# Substitutions in a minibinder against bacterial S23 ribosomal protein

The starting design is an 81-residue helical minibinder that lays its fourth and fifth helices across a mostly helical face of the bacterial S23 ribosomal protein. Every structure and binding outcome here is predicted from a modelled interface, and none is measured.

Target sequence: MVENKFNFEDLRVYQLVLELVDRIYELTKNWPREEVFGLTNQLRRAIVSILLNIAEGSSRTKKDFKHFLDLARGSLYECIACLQVALNQKYLSREEYQELYSRLQTVSKMISALKRSIK

Starting binder: PTDEEKRKMSPEELQDLVLEMVRNGASQQELLKFFAFVRENHPKYVFKFLVAIIINGLASSEQLLDFLDDFYRYVYELENQ

On binder helix 4, F47 rests against target V21, Y25 and V48, while V51 and I55 meet target F8 and A55, and I54 lies against target L52 and E56. On binder helix 5, S61 hydrogen-bonds to target L52 and E56, L65 sits among target R45, V48, S49 and L52, and D66 and D69 form salt bridges with that same R45. Farther along, binder Y72 reaches target Y25, and binder R73 and Y76 cover the region around target R33, V36 and F37.

Each mutant is made from, and compared with, the best design so far, which I'll call the incumbent.

## 1. L65→N

Binder L65 nestles among target R45, V48, S49 and L52, with a backbone hydrogen bond to R45. With L65→N present, the binder's hold on the target is predicted to loosen sharply, so leucine stays.

Asparagine keeps only the contacts with R45, and binder S61 loses its hydrogen bond to the backbone of target L52. A shorter, polar side chain probably cannot cover this largely nonpolar patch.

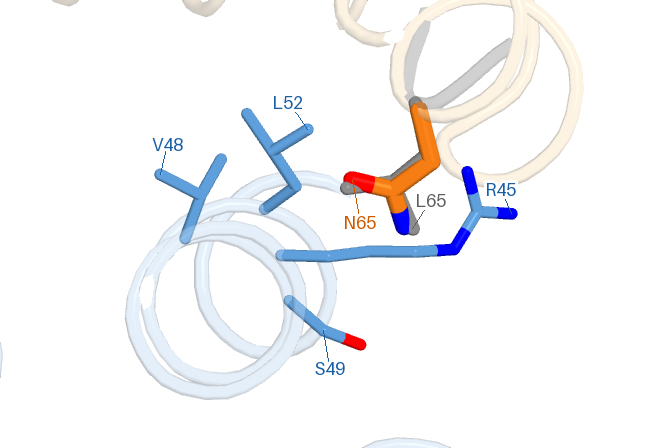
L65→N, with the old side chain in gray, the new one in orange, and target R45, V48, S49 and L52 in blue. These views use one predicted model apiece and draw its polar contacts as dashes; only those that persist from model to model count as bonds in the text.

## 2. V51→W

Binder V51, on helix 4, touches target F8 and A55. The predicted effect of V51→W is strongly unfavorable for binding, and the incumbent stands.

Tryptophan reaches target Y14, L51, I54 and A55, and binder F47 and I54 pick up contacts too. However, binder I55 leaves target F8, and binder S61 loses its bond to the target L52 backbone. The bulky ring likely makes room for itself at the expense of the surrounding fit.

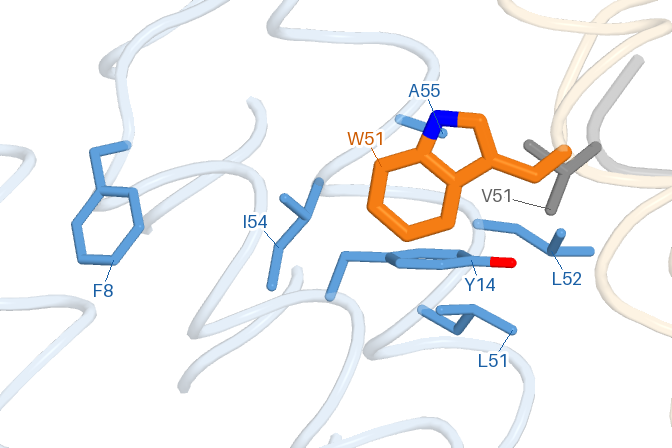
V51→W with target F8, Y14, L51, L52, I54 and A55.

## 3. S60→Y

Let's talk about S60→Y, at a binder loop residue that only grazes target E56. It is predicted to hurt binding badly and is dropped.

The mutant has no reliable modelled placement on the target, so there are no new contacts to interpret. One possibility is that the turn into helix 5 needs a small residue, since serine often caps the start of a helix.

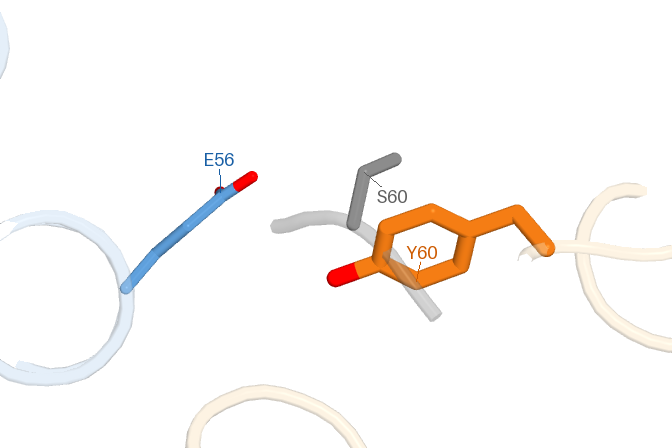
S60→Y laid onto the earlier design's pose, beside target E56.

## 4. R73→K

Binder R73 lies against the ring of target F37. Taken on its own, R73→K appears binding-neutral in the model, so arginine remains.

Lysine keeps the positive charge but makes only glancing contact with F37. That suggests close packing from this position contributes little.

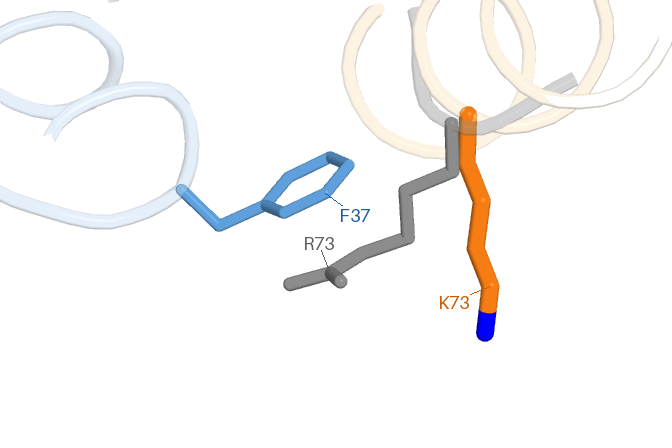
R73→K next to target F37.

## 5. F47→Y

Binder F47 sits against target V21, Y25 and V48. The interaction made by the F47→Y mutant keeps roughly the incumbent's predicted strength, and the substitution is not adopted.

Tyrosine still meets V21 and V48, though the Y25 contact goes, as does the one between binder I55 and target F8. An aromatic ring over the valines may be what matters, with the added hydroxyl bringing no net benefit.

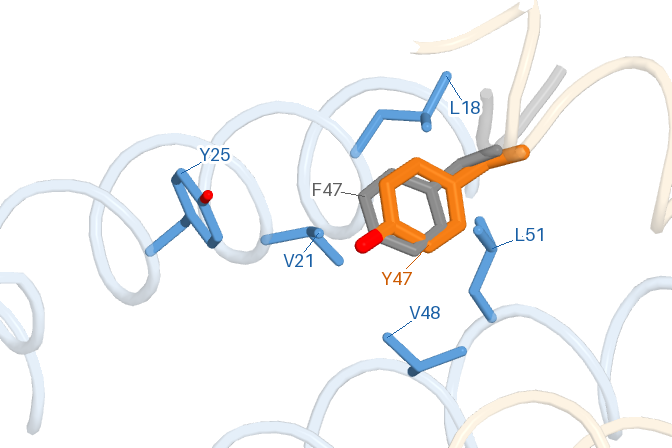
F47→Y among target L18, V21, Y25, V48 and L51.

## 6. D69→R

Binder D69 forms a salt bridge with target R45. Once D69→R is in place, the binder's grip is expected to loosen, so aspartate is kept.

The new arginine puts a positive charge close to R45. Trading attraction for repulsion is the likely cost.

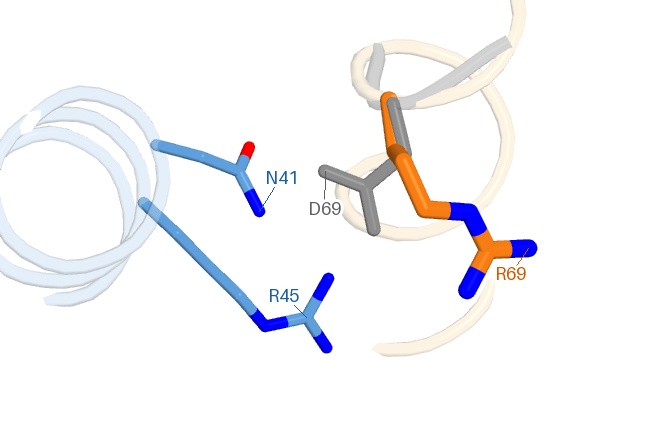
D69→R near target N41 and R45.

## 7. L64→W

Binder L64, on helix 5, just brushes target L52. For L64→W, the computed effect on binding is highly unfavorable, and the incumbent is unchanged.

Tryptophan also only brushes L52, so the contacts don't explain the loss. The large ring might disturb the binder's own packing, but that is a guess.

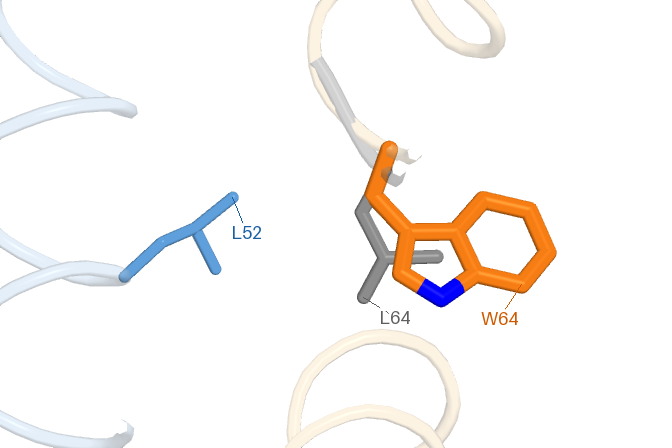
L64→W beside target L52.

## 8. L65→S

Now consider L65→S, which replaces the binder leucine lying among target R45, V48, S49 and L52. It severely hurts predicted binding and is not carried forward.

Serine only skims R45, S49 and L52. Binder S61 gains a hydrogen bond to target N53 but loses the one to the L52 backbone. Asparagine and serine both give up the leucine's packing, which points to a need for hydrophobic bulk here.

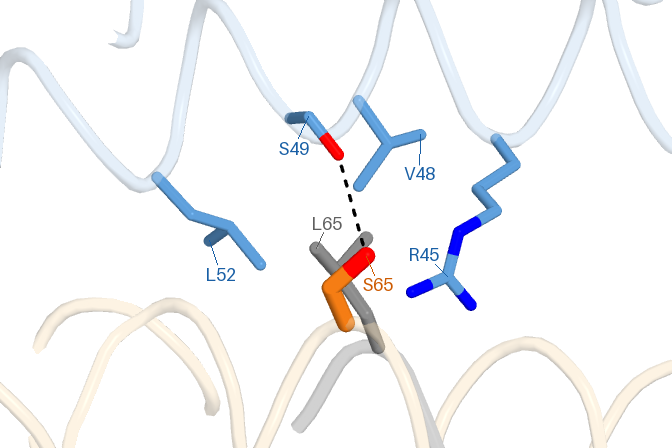
L65→S with target R45, V48, S49 and L52.

## 9. S61→P and Y76→F

Binder S61 hydrogen-bonds to target E56 and the L52 backbone, while binder Y76 bonds to target R33 and rests on V36 and F37. Taken as a pair, S61→P and Y76→F appear neutral for predicted binding, so the incumbent stays.

Those hydrogen bonds disappear, but proline fits against target L52, N53 and E56, and phenylalanine still covers V36 and F37. Binder I54 shifts from target L52 to A55. Packing may make up for the lost bonds, or one substitution may offset the other; this mutant cannot separate them.

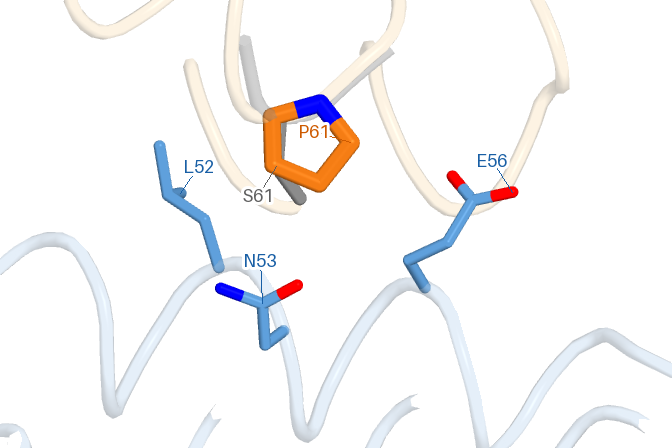
S61→P with target L52, N53 and E56.

## 10. I55→R

Binder I55 contacts target F8 and A55. Provided I55→R is present, the binder's hold is predicted to tighten, and this mutant becomes the incumbent.

Arginine keeps both contacts and adds a hydrogen bond to target S58, while binder I54 gains contact with target A55. Its long aliphatic stem probably stands in for isoleucine, leaving the tip to reach a polar partner.

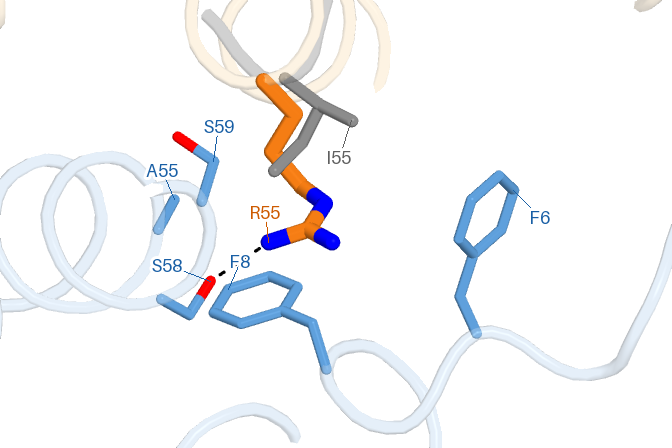
I55→R among target F6, F8, A55, S58 and S59.

## 11. A59→N

Binder A59 lies in the loop between helices 4 and 5 and has no consistent contact with the target. The modelled effect of A59→N is very unfavorable for binding, so alanine stays.

No dependable bound arrangement emerges, which leaves the cause open. As with S60→Y, a larger residue may upset the loop that positions the two binding helices.

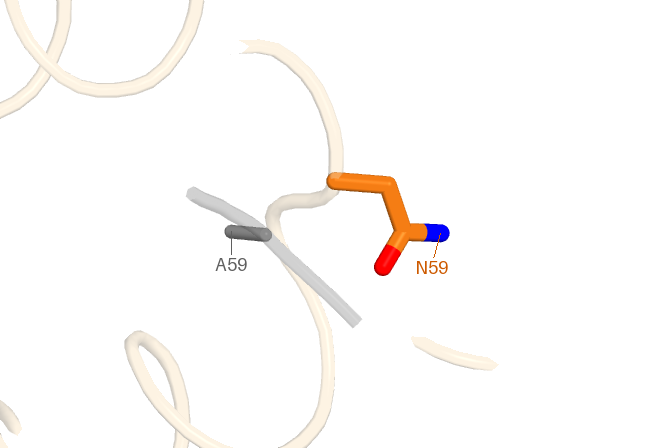
A59→N laid onto the earlier design's pose, with no target residue close enough to be drawn.

## 12. Y72→E

Let's look at Y72→E. In the current incumbent, binder Y72 lies against target V36, F37 and R44 and hydrogen-bonds to R44. The substitution helps predicted binding and joins R55 in the new incumbent.

Glutamate forms a salt bridge with target R44, and it both touches and hydrogen-bonds to target Y25. A carboxylate seems to suit this pairing of a positive charge and a hydroxyl well enough to outweigh the lost ring contacts.

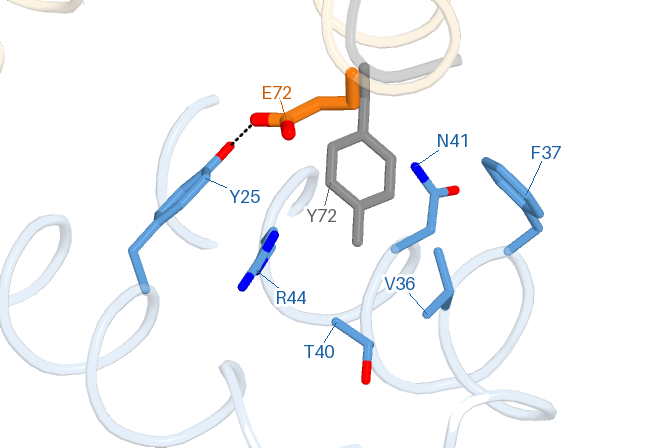
Y72→E with target Y25, V36, F37, T40, N41 and R44.

## 13. R55→H

Binder R55 touches target F8 and A55 and hydrogen-bonds to S58. The interaction made by the R55→H mutant loses predicted strength against the incumbent, so arginine is retained.

Histidine still bonds to S58 and touches A55, but meets target F6 in place of F8. The S58 bond alone therefore seems insufficient to explain arginine's advantage, and its reach or positive charge may also count.

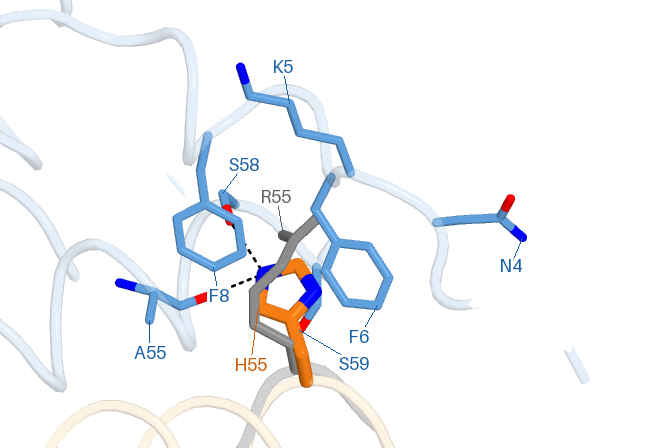
R55→H near target F6, F8, A55 and S58.

## 14. K48→P and S61→T

Binder K48 touches target L18, and binder S61 rests on target L52, bonding to its backbone and to E56. Taken together, K48→P and S61→T appear to favor binding in the model, and both pass into the new incumbent.

Proline keeps the L18 contact, and its backbone hydrogen-bonds to target N4. Threonine preserves serine's bonds and adds contact with target N53. The target's N-terminus also settles against the binder, with M1 at binder E12 and V2 at binder Q15 and Y45. The gain could come from that tail, from threonine's extra methyl group, or from both, so neither substitution gets sole credit.

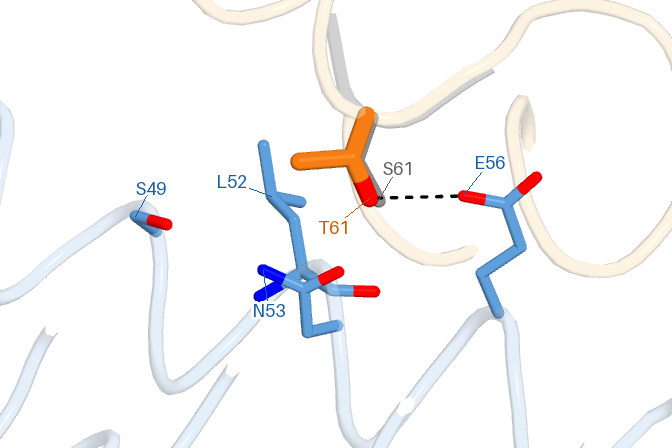
S61→T with target S49, L52, N53 and E56.

## 15. I54→V

Binder I54 now lies against target A55 and E56. With I54→V present, the binder's grip is expected to hold about steady, and isoleucine stays.

Valine reaches the same residues, so the extra carbon seems dispensable. Binder Q15 loses contact with target V2, and binder P48 and V51 lose theirs with target N4, which hints that these particular tail contacts are worth little.

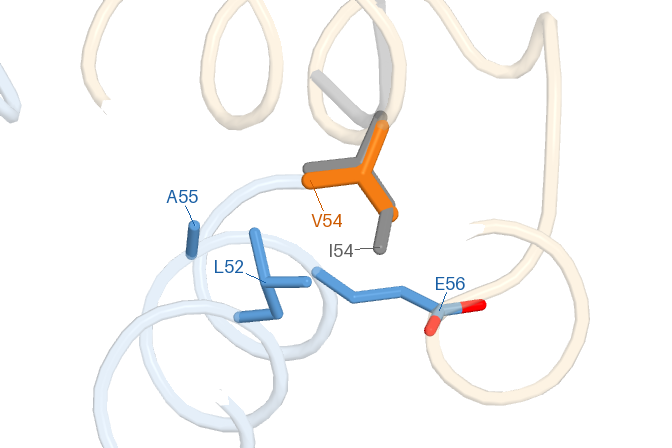
I54→V beside target L52, A55 and E56.

## 16. V51→M

In this incumbent, binder V51 is surrounded by target N4, F6, Y14, L51 and A55. The predicted effect of V51→M is heavily unfavorable for binding, so valine remains.

Methionine touches target F8, Y14, L51 and L52, and binder R55 gains contact with F8, but binder E12, Q15 and Y45 lose their packing against target M1 and V2. As with tryptophan, a larger side chain probably rearranges a site that compact valine already fits.

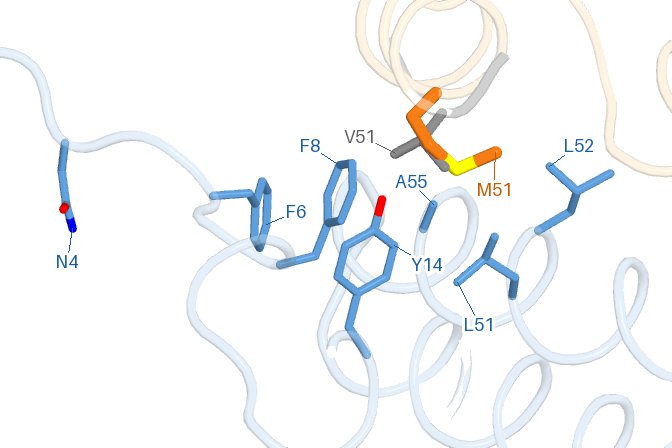
V51→M among target N4, F6, F8, Y14, L51, L52 and A55.

## The best design and what this target wants

The best design overall is mutant 14, which carries K48→P, I55→R, S61→T and Y72→E and is predicted to bind far better than the start.

Final binder: PTDEEKRKMSPEELQDLVLEMVRNGASQQELLKFFAFVRENHPKYVFPFLVAIIRNGLASTEQLLDFLDDFERYVYELENQ

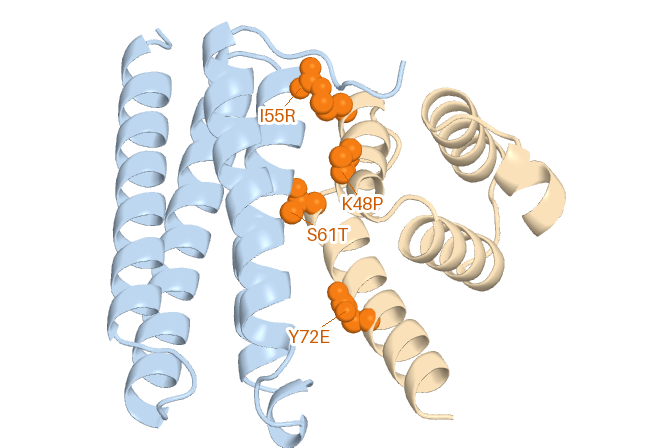
The whole final complex, with the target in pale blue, the binder in pale orange, and side chains that differ from the start as orange spheres.

The predictions favor a closely fitted hydrophobic center. That means leucine at binder position 65 against target V48 and L52, compact valine at 51 against target Y14, L51 and A55, and an aromatic ring at 47 over target V21 and V48.

Around that center, they favor complementary polar groups. Binder D66 and D69 pair with target R45, binder E72 pairs with target R44 and Y25, and binder R55 combines packing with a hydrogen bond to target S58. Binder P48 and T61 are favored as a pair, and conservative substitutions at binder positions 47, 54 and 73 make little predicted difference.

They argue against small polar residues at binder position 65, larger side chains at 51, tryptophan at 64, and a positive charge facing target R45. They also favor keeping binder A59 and S60 small, even though these loop residues make almost no contact with the target.